Editing a nanobody against a CHRD domain-containing protein

The target is a CHRD domain-containing protein from Bacillales.

Target sequence: MEQFFIADLKGQNEVPPVDSDAFGVAKFVANKSCTKIKFVLKVNNIDNFVQAHIHKGDRDENGPVLVFLFGADLATLSEQNGITTRKGVVTGVITDDDIVKNDVGVKCVSDLLELMREERTYVNVHTEQNLAGEIRGQIVSTKRRRPHR

Starting nanobody, numbered sequentially along the chain: QVQLVESGGGLVQAGGSLRLACIASGRTFSIYNMAWFRQAPGKEREFVAAIDWDGDFTYYGESVKGRFTISRDNAKNTVYLQMNRLKPEDTAVYFCAASTSKHGFVQLLSGYAFWGQGTQVTVSS

Predicted starting complex, target first:
């Protein structure tokens, strides 16, 4: 059975809270074998968007990066201009190769999904004016299904 | 190397329908997303719709949402754009595009490395 997750991103969810007009939603679909996660990250009214990540952490804490959703090639950040848009959509696929080296025991997609099911992870969108995060949302399980054909 | 060929354009009256097709060939296993963009004379190329190569995700520009439907047939390496309730402002050259980027924006031109030559759609009032 495929597993579905959602995060609703707001400045008020940052730790400490950020006063921002930006908001967003991230949706995740894990395959049955727990070897990859497809995602869609939608952001609205975002200025100077530079990176997005999944972090380990509860709602009231900040924690380490586990996966880059956008901006993963940090070695080329000098060429990366922040993206300003009223509406933006980022898509991608997370596999074991996308797991950032960490000290919290996440080595593969299956480990990441364990934390996601426990609500121990969050999405964070980083901007030039808010490098620690502009909008944030805890990842929670959902019963939503993919659109039928 | 991916090659894209569009078809299905033409002249249609306002309120009518057209179905565009885009056939991909070459290294199609490297494609993550397919999209349609359009360009009216004197305007910048704008995003119309995108779909995952495996079909799990679709996204539409606001001006076409509810009227256009993107779909795919991987057995034929083909992506379709069904365009209903066409308006004169839909008149443009429609381009098929393919992305080989694993993580990227679907609505930005820079997210797509491969492009077809375009097919003209003209909607008369």
């Amino acid at each position: 059975m495929e597993q579905f997750f959602i995060a609703d991103l707001k400045g008020q969810n940052e730790v400490p809270p950020v006063d921002s007009d930006a908001f967003g939603v991230a949706k995740f679909v894990a395959n049955k074998s727990c070897t990859k996660i497809k995602f869609v990250l939608k952001v609205n009214n975002i200025d100077n968007f530079v990176q997005a990540h999944i972090h380990k952490g509860d709602r009231d804490e900040n924690g380490p990066v586990l996966v880059f959703l956008f901006g993963a090639d940090l070695a080329t950040l000098s060429e990366q201009n922040g993206i300003t848009t009223r509406k933006g959509v980022v898509t991608g696929v997370i596999t074991d190769d996308d797991i950032v080296k960490n000290d919290v025991g996440v080595k593969c997609v299956s480990d990441l999904l364990e934390l996601m099911r426990e609500e121990r992870t969050y999405v964070n969108v980083h901007t030039e004016q808010n490098l620690a995060g502009e909008i944030r949302g805890q990842i929670v399980s959902t019963k939503r299904r993919r659109p039928h054909r | 190397q991916v090659q894209l060929v569009e078809s299905g354009g033409g002249l249609v009256q306002a309120g009518g329908s057209l179905r565009l097709a885009c056939i991909a060939s070459g290294r199609t296993f490297s494609i993550y997303n397919m999209a349609w963009f359009r360009q009216a004379p004197g305007k910048e190329r704008e995003f119309v719709a995108a779909i995952d190569w495996d079909g799990d995700f679709t996204y539409y520009g606001e001006s076409v949402k509810g009227r256009f439907t993107i779909s795919r047939d991987n057995a034929k390496n083909t992506v379709y754009l069904q365009m209903n309730r066409l308006k004169p402002e839909d008149t443009a050259v429609y381009f098929c595009a393919a992305s080989t980027s694993k993580h990227g924006f679907v609505q930005l031109l820079s997210g797509y490395a491969f492009w077809g030559q375009g097919t003209q759609v003209t909607v008369s009032s």

All structures and binding outcomes here are computed, and none has been measured.

The first candidate puts tryptophan in place of the nanobody's Phe105, in CDR3, and scores level with the starting design. Phenylalanine sits against a largely nonpolar patch formed by the target's Phe49, Phe70, Ile83, Gly88 and Val90. Tryptophan keeps these partners and adds Val43 and Val89, so the patch appears to accept a larger ring without rewarding it. The starting sequence remains the working design, the one on which the next edit is made.

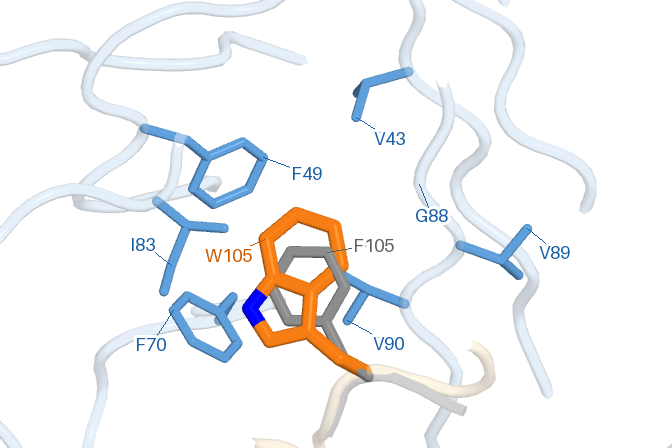
Tryptophan (orange) in place of Phe105 (gray), with target residues in blue, including Phe49, Phe70, Ile83 and Val90. Each close-up shows one of several predicted models, with close polar atoms joined by dashes; the text counts only contacts that most of the models share.

Leucine in place of His103, also in CDR3, scores below the working design. Histidine lies against the target's Phe39, Gly92 and Val93 and hydrogen bonds to the backbone of Phe68, Leu69 and Val93. Leucine, whose side chain cannot form hydrogen bonds, meets only the target's Gly71, and the nanobody's Asp56 and Lys102 lose contacts too. In this design the leucine apparently fails to settle into the histidine's site.

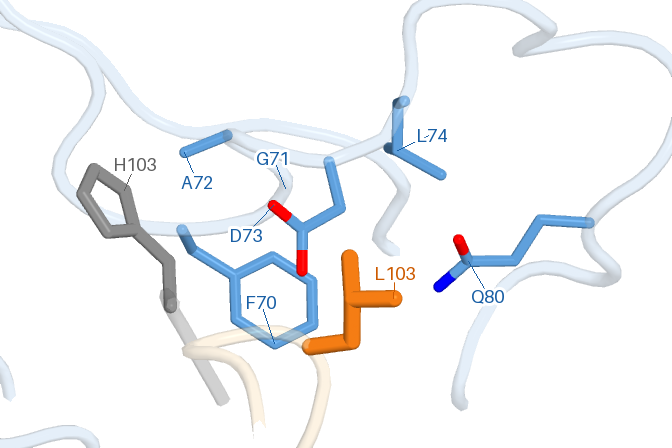
Leucine in place of His103, with the old nanobody laid onto the new pose, near target Phe70, Gly71 and Ala72.

With tryptophan in place of Leu108 in CDR3, the nanobody is expected to be a weaker binder. Leucine only grazes the target's Ile83, whereas tryptophan rests against it. However, the nanobody's Asp56 loses its salt bridge to target Arg146, and its Lys102 loses contact with target Val93. The bulky ring may gain its local contact at a cost to the wider fit.

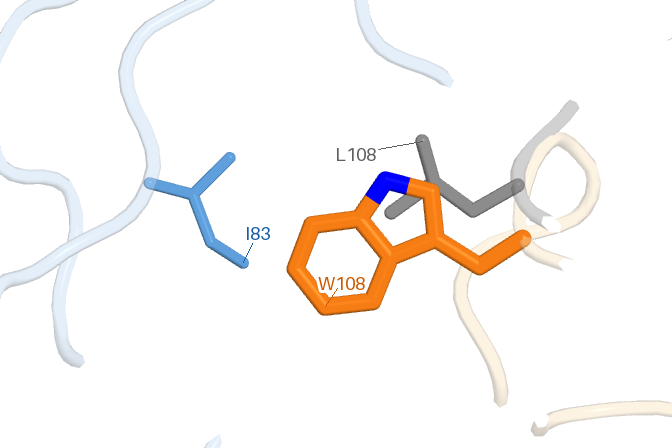
Tryptophan in place of Leu108, beside target Ile83.

A candidate with lysine in place of Phe105 scores far below the working design. The model finds no reliable pose for it, so its contacts cannot be read. A charged amine is probably a poor match for the nonpolar patch that held the phenyl ring.

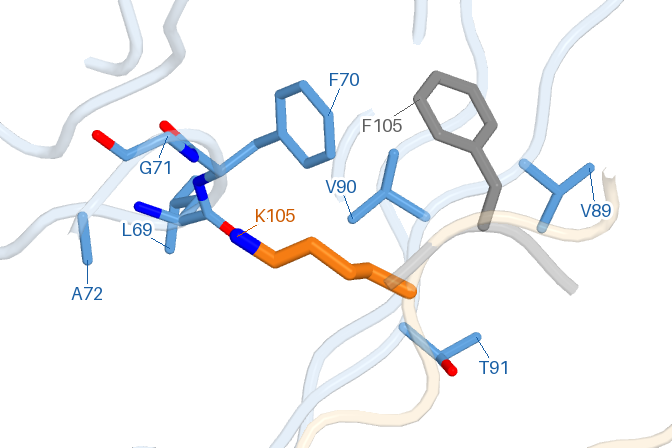
Lysine in place of Phe105, with the variant laid onto the earlier design's pose, near target Leu69, Phe70 and Val90.

Tryptophan in place of Lys102, in CDR3, is expected to give a much weaker binder. Lysine forms a salt bridge with the target's Asp98, hydrogen bonds to Thr95 and lies along Val93. Tryptophan cannot supply the positive charge, which may be why the complex no longer has a well-defined pose, although its bulk could also be responsible.

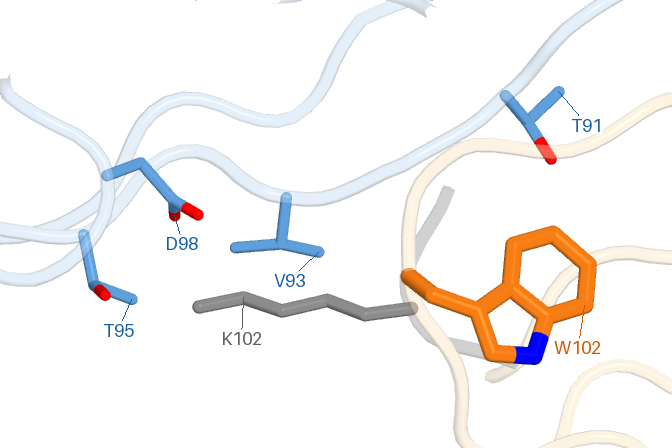
Tryptophan in place of Lys102, with target Val93, Thr95 and Asp98.

Next comes asparagine in place of Val106 in CDR3, which scores far below the working design. Valine pairs backbone to backbone with the target's strand residue Val89 and packs against both Val89 and Thr91. The variant cannot be placed with confidence. Asparagine has the same backbone groups, so the likelier loss is a branched, nonpolar side chain that favors an extended strand.

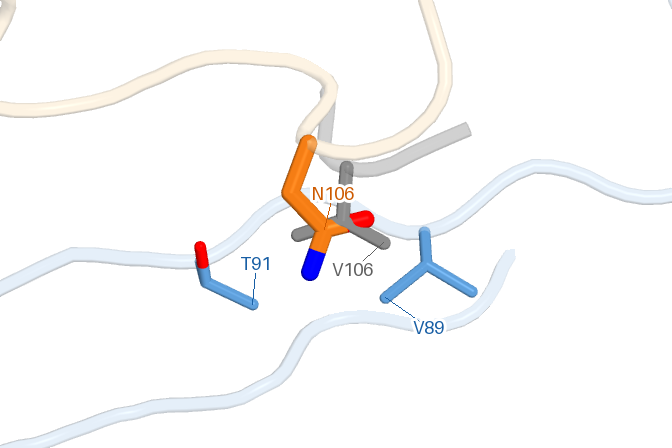
Asparagine in place of Val106, with target Val89 and Thr91.

In CDR1, proline in place of Asn33 scores below the working design. Asparagine hydrogen bonds to the target's Thr91, while proline makes no lasting contact. The nanobody's Trp53 gains packing on target Val93 and its Asp56 loses packing on Arg146. The missing hydrogen bond and proline's rigid backbone are both plausible causes.

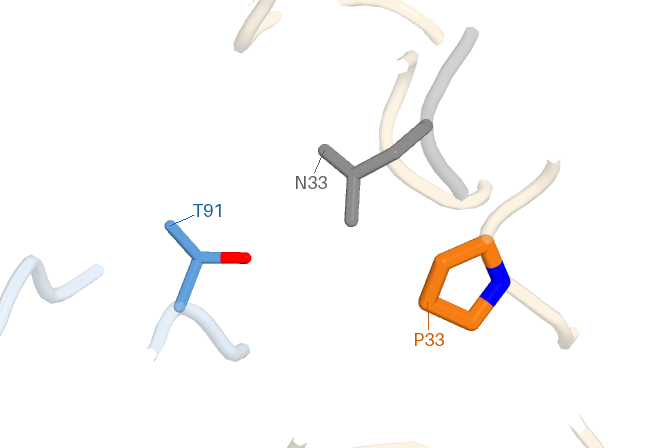
Proline in place of Asn33, with target Thr91.

Valine in place of Phe105 is expected to make a much weaker binder, and its position on the target is left uncertain. Nonpolar character alone therefore seems insufficient here. Valine is probably too short to reach across the target's Phe49, Phe70 and Ile83 as an aromatic ring does.

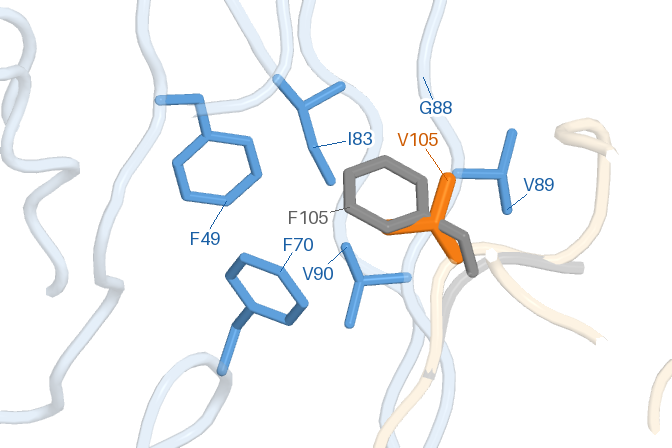
Valine in place of Phe105, with target Phe49, Phe70, Ile83 and Val90.

Tryptophan in place of Gly55, in CDR2, scores above the working design. Glycine has no steady partner, but the indole ring lies against the target's Val29 and Lys38, whose long side chain offers nonpolar surface as well as charge. The nanobody's Asp54 and Asp56 lose their salt bridges to Lys38, and Asp56 no longer packs on target Arg146. The new packing seems to outweigh these losses, perhaps because salt bridges open to water often contribute little. The Trp55 candidate becomes the working design.

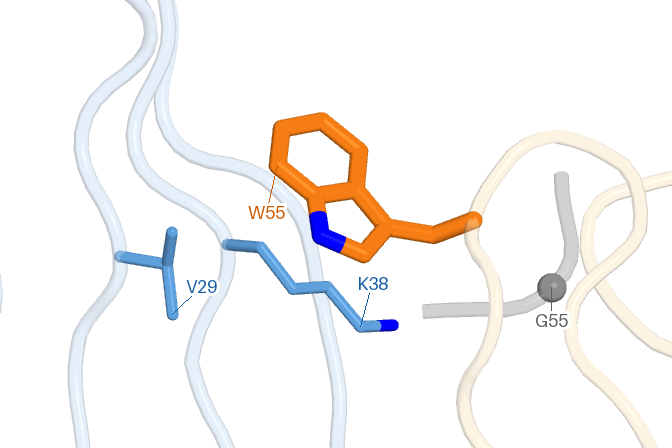
Tryptophan in place of Gly55, with target Val29 and Lys38.

On this background, tyrosine in place of Phe105 scores far lower. Tyrosine contacts the target's Ile83, Gly88 and Val89, but loses Phe49, Phe70 and Val90. The nanobody's His103 also loses its hold on target Leu69. Since the larger tryptophan was tolerated earlier, size is an unlikely explanation, and the hydroxyl at the ring's tip is probably unwelcome in the nonpolar patch.

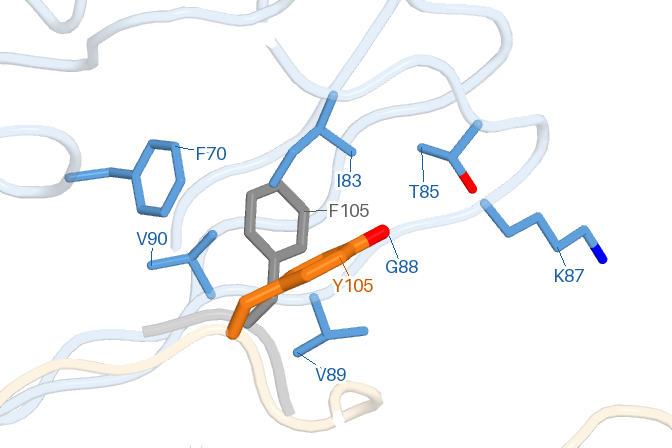
Tyrosine in place of Phe105, with target Phe70, Ile83, Gly88 and Val89.

The candidate with proline in place of Phe105 is expected to be a far weaker binder than the working design. Proline only brushes the target's Phe70, Ile83, Val89 and Val90, and the nanobody's Gln107 loses its hydrogen bond to the backbone of target Lys87. Its small ring probably leaves the patch unfilled and may also distort this stretch of CDR3.

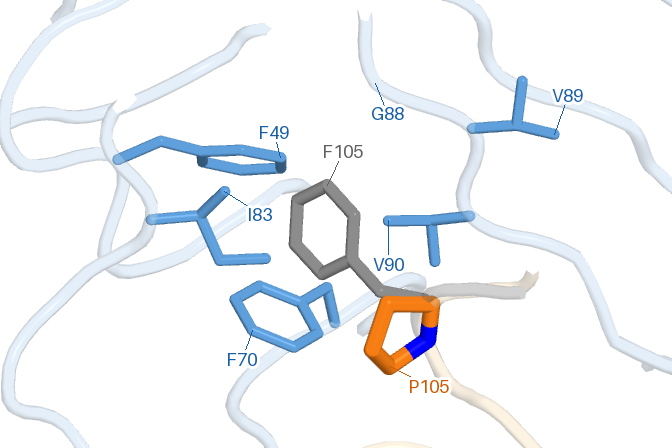
Proline in place of Phe105, with target Phe70, Ile83, Val89 and Val90.

Isoleucine in place of Gly104, in CDR3, scores far above the working design. The contacts do not explain the gain: both residues make the same backbone hydrogen bond with the target's Thr91, and the nanobody's His103 even loses its packing on target Leu69. One possibility is that replacing flexible glycine holds the loop in the extended shape needed to pair with the target strand. The working design now carries both Trp55 and Ile104.

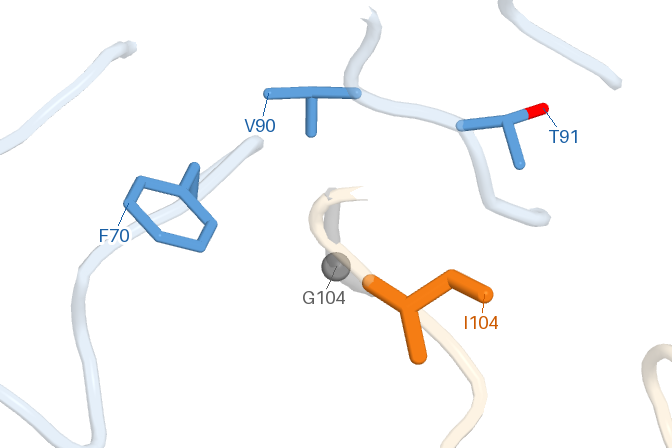
Isoleucine in place of Gly104, with target Phe70, Val90 and Thr91.

With serine in place of Tyr59 in CDR2, the expectation is a weaker binder. In the working design, tyrosine covers the target's Val40, Val89 and Thr91 and hydrogen bonds to Thr91. Serine scarcely reaches Val89. New contacts made by the nanobody's Tyr32, Lys102 and His103 apparently fail to compensate.

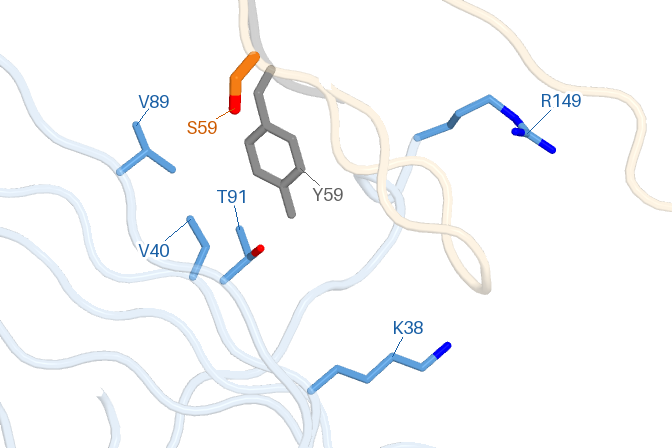
Serine in place of Tyr59, with target Val40, Val89 and Thr91.

Phenylalanine in place of Tyr59 scores about the same as the working design. It covers the same three target residues without the hydrogen bond to Thr91. Taken with the serine result, this suggests that the ring matters more than the hydroxyl. The working design keeps tyrosine.

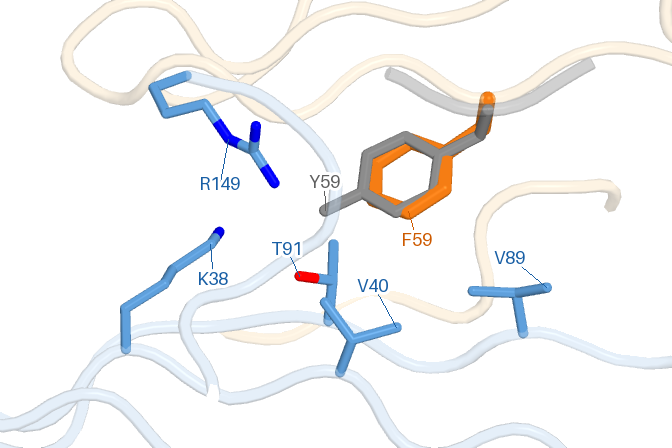
Phenylalanine in place of Tyr59, with target Val40, Val89 and Thr91.

Tryptophan in place of Tyr59 leaves predicted binding essentially unchanged. It still packs on the target's Val89 and Thr91, exchanges Val40 for Arg149, and lacks the hydrogen bond to Thr91. The nanobody's Gln107 also loses its bond to target Lys87. This surface seems to accept any of the three aromatic side chains, and tyrosine stays.

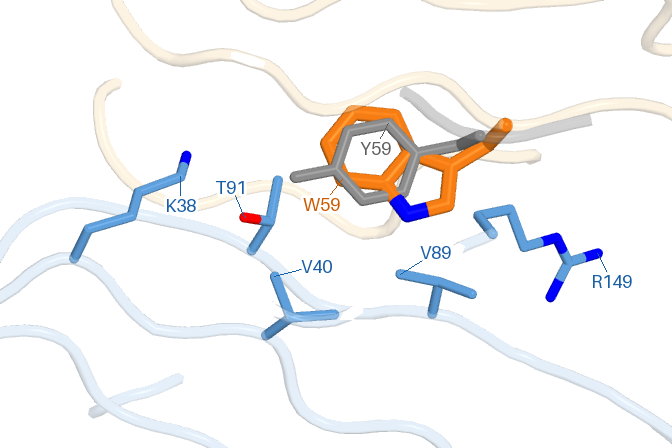
Tryptophan in place of Tyr59, with target Val40, Val89, Thr91 and Arg149.

Leucine in place of His103, now tried alongside Trp55 and Ile104, scores on a par with the working design. Histidine's hydrogen bonds to the target backbone are again lost, but this time leucine nestles against the target's Phe39, Leu69, Phe70 and Val90. Nonpolar packing may be substituting for those bonds, though it is unclear which of the two retained edits allows it. An edit's effect can thus depend on the rest of the design. Histidine is kept.

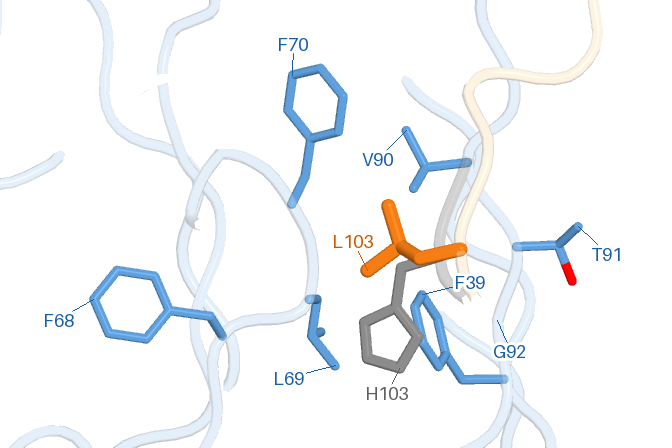
Leucine in place of His103, with target Phe39, Leu69, Phe70 and Val90.

Leucine in place of Ile104 scores no higher or lower to any clear degree. The backbone hydrogen bond to the target's Thr91 persists, and no new contact appears. Isoleucine's branching next to the backbone therefore seems unnecessary, and the advantage over glycine may come from reduced flexibility or from nonpolar bulk that both side chains provide. Isoleucine is retained.

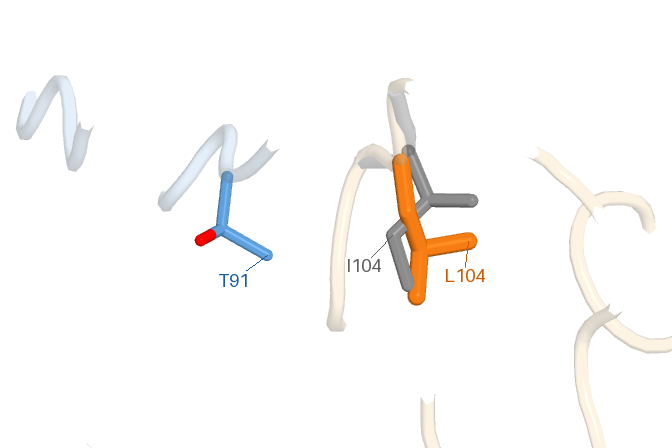
Leucine in place of Ile104, with target Thr91.

The best design overall has tryptophan in place of Gly55 and isoleucine in place of Gly104. It scores far above the starting nanobody, and its interface is predicted with confidence.

Final sequence: QVQLVESGGGLVQAGGSLRLACIASGRTFSIYNMAWFRQAPGKEREFVAAIDWDWDFTYYGESVKGRFTISRDNAKNTVYLQMNRLKPEDTAVYFCAASTSKHIFVQLLSGYAFWGQGTQVTVSS

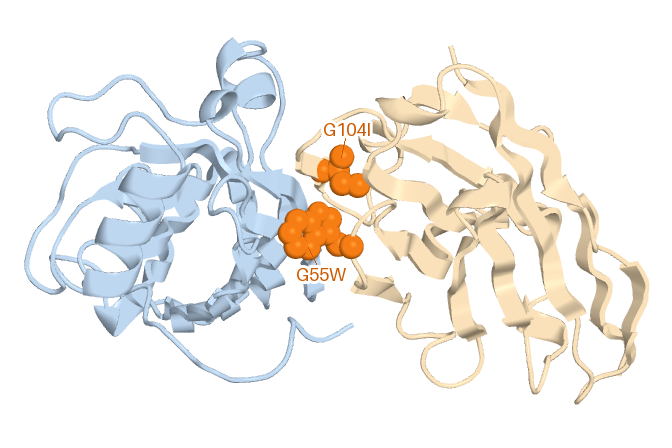
The final complex, with the target in pale blue, the nanobody in pale orange, and the Trp55 and Ile104 side chains as orange spheres.

For this target, the predictions favor a CDR3 that pairs its backbone with the strand carrying the target's Val89 and Thr91. Within that loop, they favor isoleucine or leucine over glycine at 104, valine over asparagine at 106, and phenylalanine or tryptophan at 105 to cover the patch around target Phe49, Phe70, Ile83 and Val90. Lysine at 102 complements target Asp98. Histidine at 103 suits the nearby target backbone, with leucine matching it only in the improved design. In CDR2, the predictions favor tryptophan at 55 against target Val29 and Lys38, and an aromatic ring at 59 over target Val89 and Thr91.

They weigh most heavily against a charged, hydroxyl-bearing or small side chain at nanobody position 105, tryptophan at 102 and asparagine at 106. Serine at 59, proline at 33 and tryptophan at 108 carry smaller but clear predicted penalties.